Interviewer: The target is a HEPN domain-containing protein from a candidate division KSB1 bacterium.

Target sequence: MTRKQKEVVGHRLARARETLAAAKVLEDRHFHFSAINRLYYACFYAVTALLASQGLASSKHSGVLALFNRHFVKTGIVSKRLGKFFGDLFDTRHEGDYTDFATFTSEELTELHESAVNFVEEISRIIAAKSR

Starting minibinder: SKEKERKFEKALRHFLMGLSQAVQLAKETSDKEALEVAMMVLSDAPKYFFDALIEDDIEVTDQIKKDAYKILDEAIARIDQ

Computed backbone of the complex, before any changes:
Amino acid sequence: MTRKQKEVVGHRLARARETLAAAKVLEDRHFHFSAINRLYYACFYAVTALLASQGLASSKHSGVLALFNRHFVKTGIVSKRLGKFFGDLFDTRHEGDYTDFATFTSEELTELHESAVNFVEEISRIIAAKSR
Amino acid sequence: SKEKERKFEKALRHFLMGLSQAVQLAKETSDKEALEVAMMVLSDAPKYFFDALIEDDIEVTDQIKKDAYKILDEAIARIDQ
Repeated sequence: MTRKQKEVVGHRLARARETLAAAKVLEDRHFHFSAINRLYYACFYAVTALLASQGLASSKHSGVLALFNRHFVKTGIVSKRLGKFFGDLFDTRHEGDYTDFATFTSEELTELHESAVNFVEEISRIIAAKSR
Repeated sequence: SKEKERKFEKALRHFLMGLSQAVQLAKETSDKEALEVAMMVLSDAPKYFFDALIEDDIEVTDQIKKDAYKILDEAIARIDQ
């Protein structure tokens, strides 16, 4: 990675972690819709960091998902389970454009948060392994 | 495209309404951590609206930005009452 790539990757990973913390605050105060929004963006920032570490980018969220699946999930660098998780979370955020969507229960949101933390940590680990 | 813009503006207003409630509750209960987080997310909300427009190949014009920040200003004004 170039110096500029390292700076972008580091910034995006920091943003992902900050966003996870914000999601937890909102979850603990029962603002479930806002918390889910934050969990999606946390994972999205981590994926954009992974893409940036390989010189990849897209201006569209669907483009980010496609590049992630093509270059990391289909290649086995990111597990199919983690790929499905981000894809499902992407669909949840995309469907949030409809006012009548069911919200998550408190228990489901807690599990979603734990899964998002694991996702961000695993993406961070993959980035660190590749930069060595 | 004007129909999609109105749909996304409605989504932005709904999102900001939820965050305004979070801010108001945090102020009423002296919950400094929740207040800081809710205000930060609230100030960023126009970006999420722009992301939705970009996804549908809608150019984010200066007028769209102005309209989005007007909606944000309205939400902030309701909090300060």

The structures and binding effects discussed here, however plausible, are computed and not measured.

The first round tries L25->F in the binder's first helix. How does it fare?

Designer: It ranks worse than the start. Leucine and phenylalanine both rest against the target's F31, so the ring adds no new partner, and the contacts don't explain the drop.

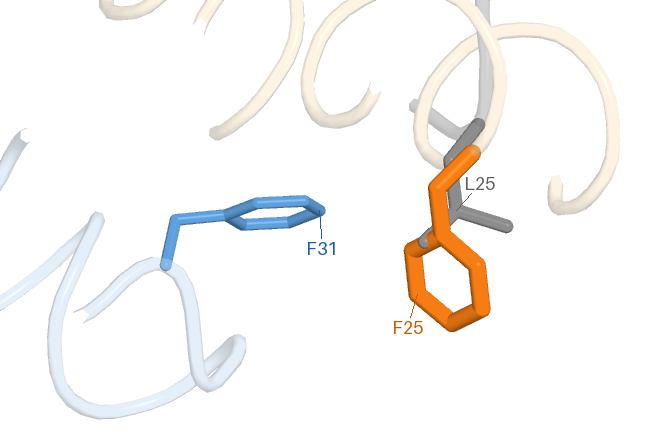
L25->F beside target F31, with the old side chain gray, the new one orange and target residues blue. Throughout, dashed lines are the polar contacts of just the one model drawn; the text follows the consensus of the predictions, so the two can differ.

Interviewer: What about V41->G, in the second helix?

Designer: That scores far below the start. Valine packs against the target's R38, while with glycine no reliable pose is predicted. Losing the side chain probably leaves a cavity and weakens the helix.

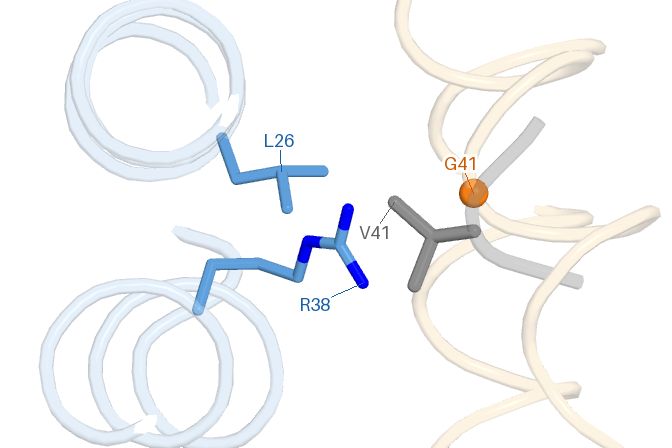
V41->G with target L26 and R38.

Interviewer: And G18->E, in the first helix?

Designer: It ranks better and becomes the best design so far. Glycine only grazes the target's F31. Glutamate lies against target F31 and F33 and hydrogen bonds to the backbone of F33 and S34, plus the S34 side chain. The binder's H14 also gains packing on F33. The carboxylate seems well placed to accept bonds from the exposed amides at the start of a target helix.

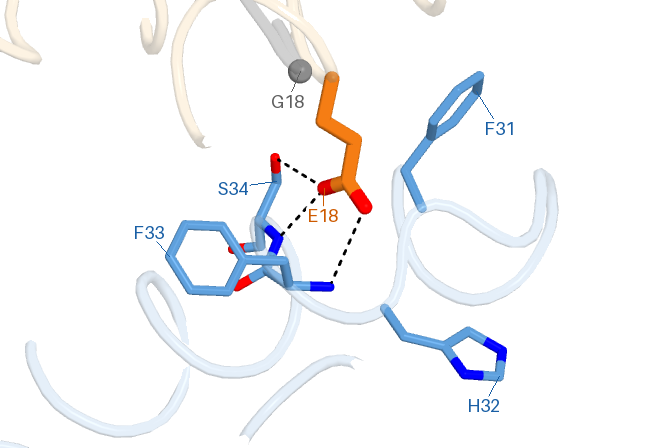
G18->E with target F31, H32, F33 and S34.

Interviewer: On top of that, what does E9->K do?

Designer: The design scores above the best so far, so this mutation stays too. Neither residue at this first-helix position holds a target contact, though the binder's Y48 gains a backbone hydrogen bond to target Y41. The charge reversal may act indirectly, but the cause is unclear.

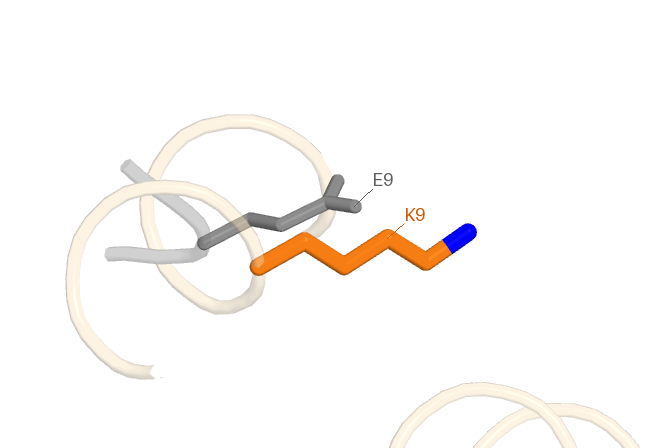
E9->K, with no target residue close enough to draw.

Interviewer: How does L19->Y do, also in the first helix?

Designer: It ranks far worse. Leucine brushes the target's L26 and S34. Tyrosine packs on S34, but the binder's F15 loses that same contact, its E18 loses the bond to the F33 backbone, and its Y48 the backbone bond to Y41. The larger ring probably crowds its neighbors.

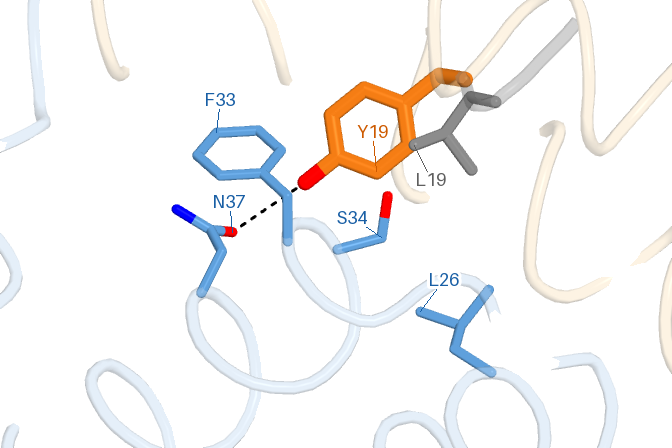
L19->Y with target L26, F33, S34 and N37.

Interviewer: Suppose the binder takes E18->V?

Designer: Then it scores below the best design so far. Valine only skims target F31 and S34 and makes none of glutamate's hydrogen bonds. The binder's F15 contact with S34 and Y48 backbone bond to Y41 go too. Since glycine also trails glutamate, the site appears to want reach and a polar tip.

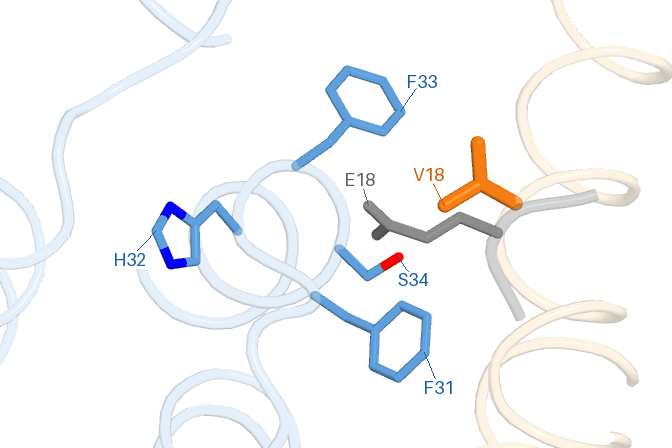
E18->V with target F31, H32, F33 and S34.

Interviewer: What comes of F49->I, in the second helix?

Designer: It ranks far worse. Phenylalanine just reaches the target's Y98, and isoleucine has no lasting contact. The binder's D51 loses its hydrogen bonds to target Y41 and H61, and Y48 its backbone bond to Y41. Binder E55 picks up Y41 and R93, but K47 ends up near the target's R15, positive against positive. The ring may support the binder's fold and so position this helix.

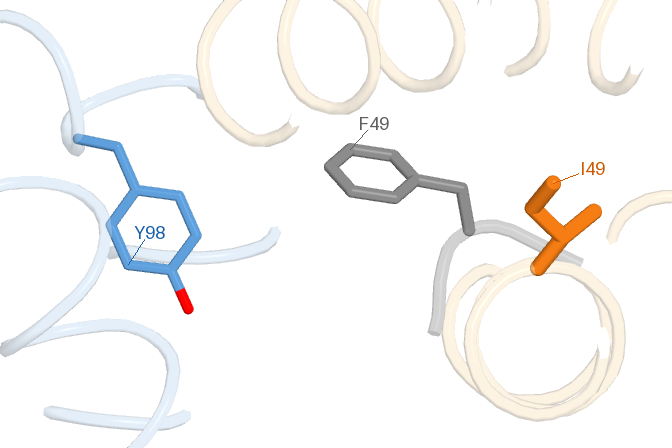
F49->I with target Y98.

Interviewer: Back in the first helix, how about A22->E?

Designer: It ranks about the same and isn't kept. Glutamate retains alanine's packing on target F31 and adds hydrogen bonds to F33 and S34, while binder L19, A26 and A38 gain packing. However, the binder's E18 loses F31 and its bond to the F33 backbone, and F15 loses S34. The two glutamates seem to compete for one site.

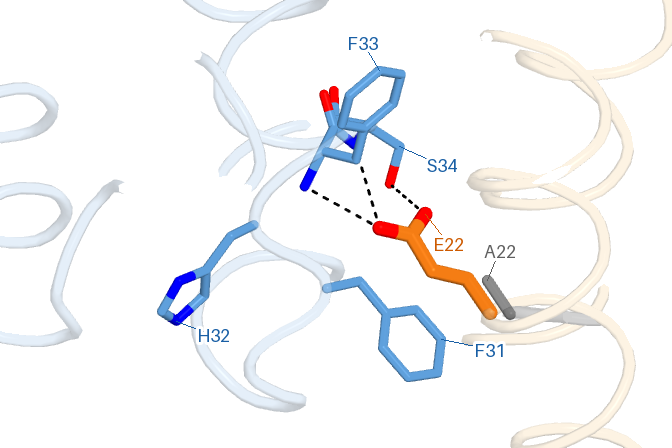
A22->E, with the old binder laid onto the new pose, beside target F31, H32, F33 and S34.

Interviewer: And Y48->E, in the second helix?

Designer: That scores below the best design so far. Tyrosine packs on target R38 and Y41, hydrogen bonds to R38, and makes backbone bonds to Y41 and R93. Glutamate forms a salt bridge with R38 and still touches Y41, but the binder's D51 loses its hold on Y41 and H61. A charge pair apparently cannot replace the ring's broad surface.

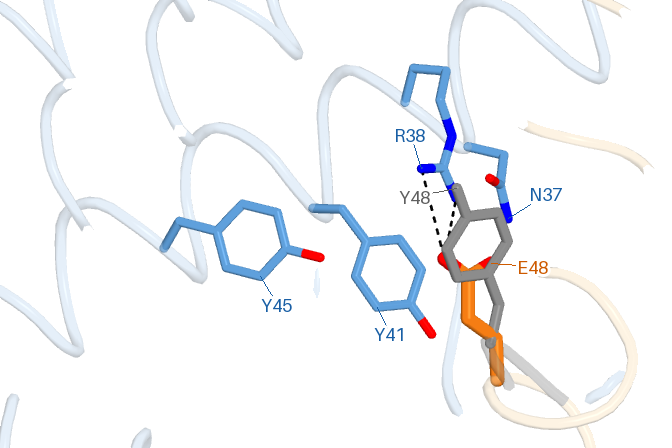
Y48->E with target N37, R38, Y41 and Y45.

Interviewer: What happens with Q21->R, in the first helix?

Designer: The ranking hardly moves, so glutamine stays. Both side chains merely graze the target's F31, and the added charge finds no partner.

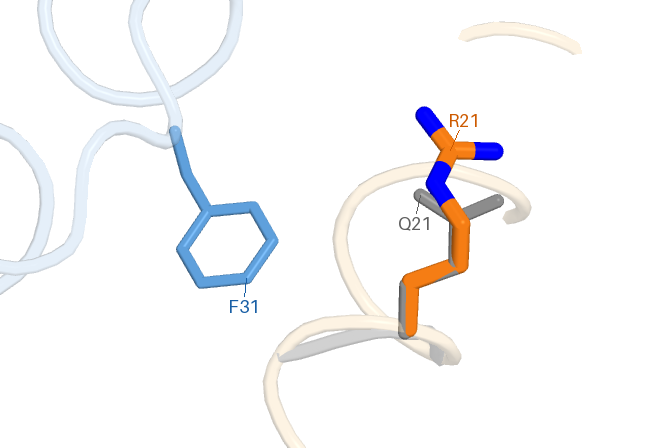
Q21->R with target F31.

Interviewer: And F15->I, in the same helix?

Designer: It falls far below the best design so far. Phenylalanine lies against target F33, S34 and N37, whereas isoleucine makes no stable contact, and the binder's Y48 loses its backbone bond to Y41. The shorter, branched side chain probably cannot span the gap in this pose.

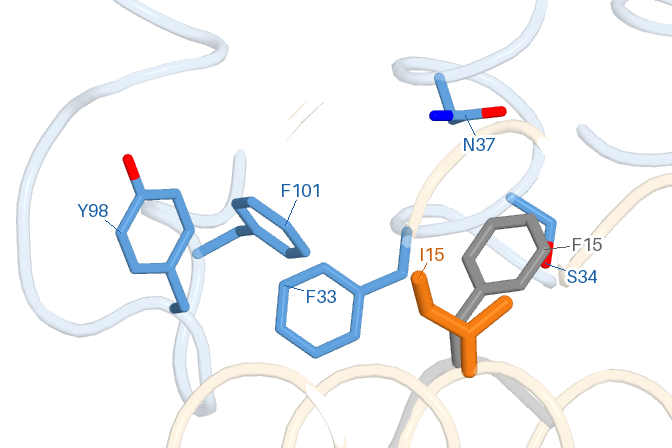
F15->I with target F33, S34, N37, Y98 and F101.

Interviewer: What does E28->G do, late in the first helix?

Designer: It ranks better and is carried forward. Neither residue has a steady target contact, but the pose shifts. The binder's K10 now hydrogen bonds to the backbone of target H94 and G96, and its R13 forms a salt bridge with D97, while F15 leaves F33, S34 and N37. Glycine may loosen the helix end and let the binder settle differently.

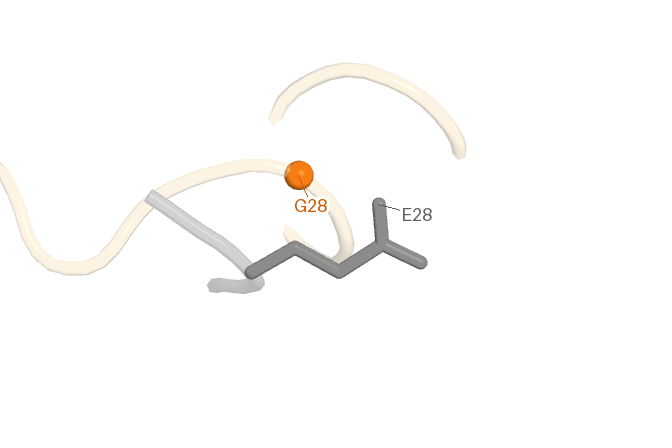
E28->G, with no target residue near enough to show.

Interviewer: From there, how does D31->E fare, in the binder's loop?

Designer: It scores level with the best design so far and isn't adopted. Either acid forms a salt bridge with the target's R29, so length seems to matter little.

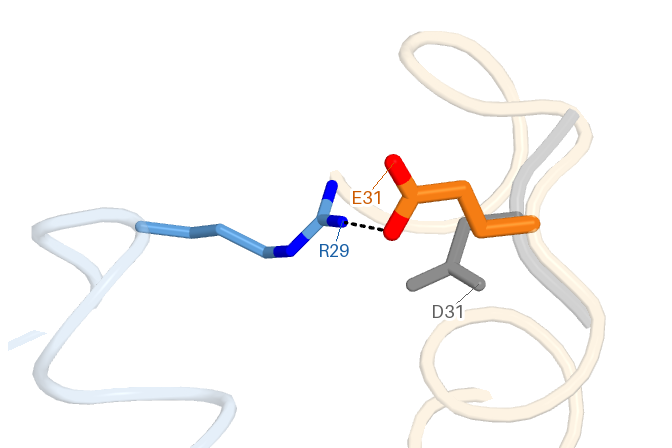
D31->E with target R29.

Interviewer: What about I54->T, in the second helix?

Designer: There is no real change in rank, and isoleucine remains. Both residues sit at the fringe, only brushing target S59 and K60.

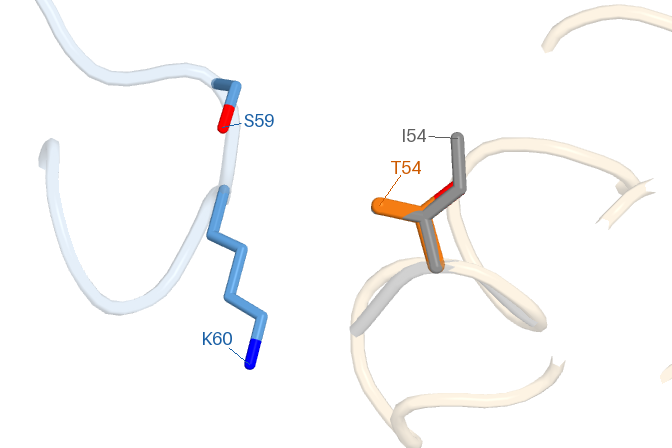
I54->T with target S59 and K60.

Interviewer: And A34->Q, early in that helix?

Designer: It scores about the same, so alanine stays. Alanine packs on the target's R29. Glutamine adds a hydrogen bond to it and packing on target V25, but the binder's D31 loses its salt bridge with R29. The gain and loss plausibly cancel.

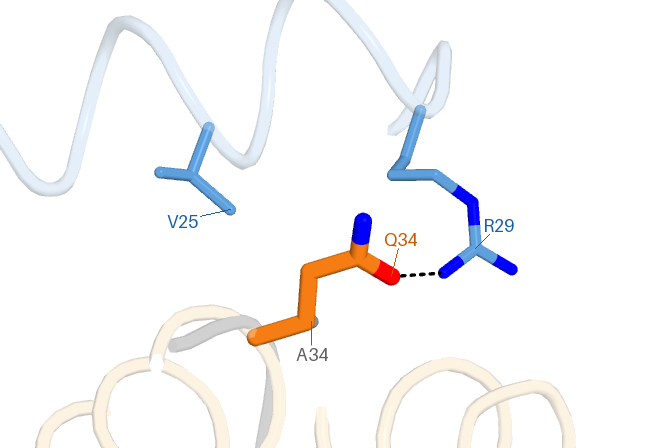
A34->Q with target V25 and R29.

Interviewer: How does the binder take I54->K?

Designer: It ranks alongside the best design so far, without replacing it. Lysine grazes only the target's K60, losing isoleucine's light touch on S59. Binder E55 gains packing on K60, and binder E18 loses packing on S34. With hydrophobic, polar and charged residues all comparable, this position probably contributes little.

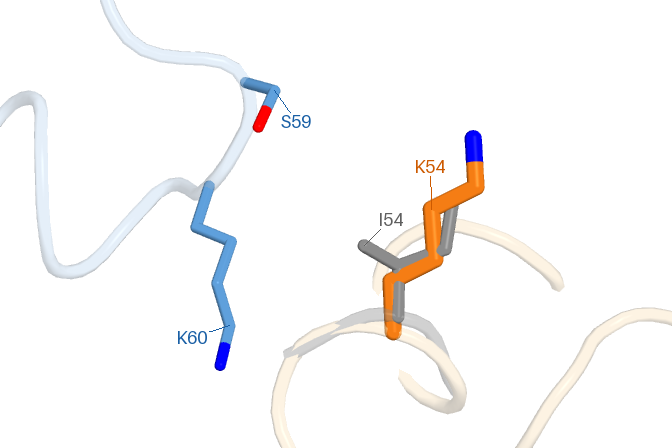
I54->K with target S59 and K60.

Interviewer: And Y48->F?

Designer: It scores about even, and tyrosine is retained. In the shifted pose, tyrosine packs on target R38 and Y41, and phenylalanine on Y41 alone. Given the earlier drop with glutamate, the ring seems to matter more than the hydroxyl.

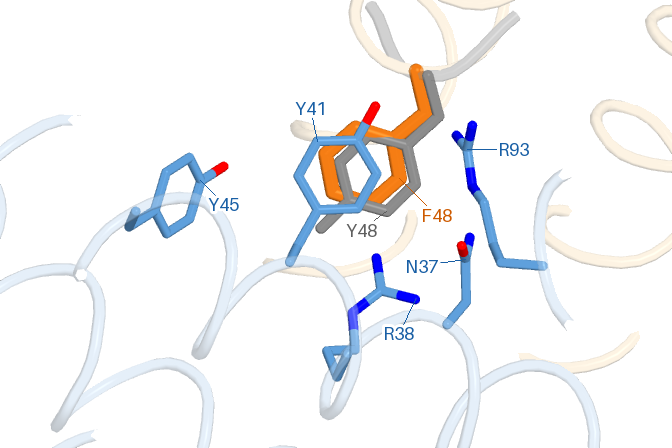
Y48->F with target N37, R38, Y41, Y45 and R93.

Interviewer: Which design is best overall?

Designer: The one combining G18->E, E9->K and E28->G. It ranks far better than the start, and its interface is predicted with confidence.

Final sequence: SKEKERKFKKALRHFLMELSQAVQLAKGTSDKEALEVAMMVLSDAPKYFFDALIEDDIEVTDQIKKDAYKILDEAIARIDQ

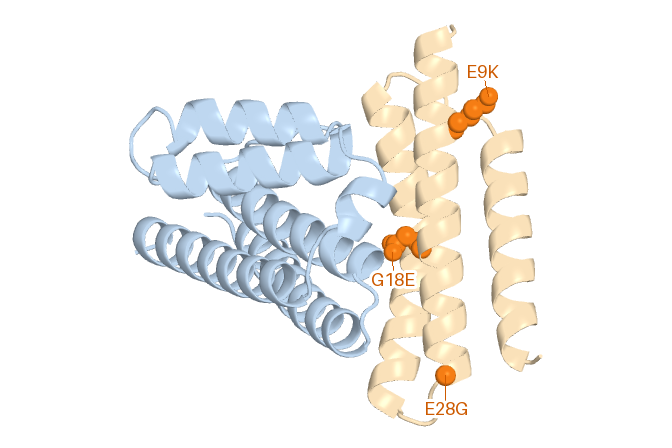
The final complex, with the target pale blue, the binder pale orange and side chains that differ from the start as orange spheres.

Interviewer: So what does this target want from a binder?

Designer: On the binder's first helix, the predictions favor glutamate at 18, which in the final pose bonds to target S34 and pairs with R38. Binder H14, M17, Q21 and L25 cover the patch around target F31 and F33, while K10 and R13 reach the target's H94 to D97 stretch. Lysine at 9 and glycine at 28 are favored without steady contacts of their own.

On the second helix, they favor valine at 41 and an aromatic ring at 48, with V37 and M40 packing around target A22. Acids meet the target's basic residues: binder D31 with R29, D44 with R15 and R38, and D57 with K60. Binder D51 and E55 hydrogen bond around target Y41, H61 and S62. Of these acids, only D31 is varied, so the others' roles rest on modelled contacts.

The predictions disfavor larger rings at binder positions 19 and 25, glycine or valine at 18, glycine at 41, glutamate at 48, and isoleucine for F15 or F49, though all of those comparisons precede the pose shift. Extra hydrogen bonds bring little when they displace a neighbor's.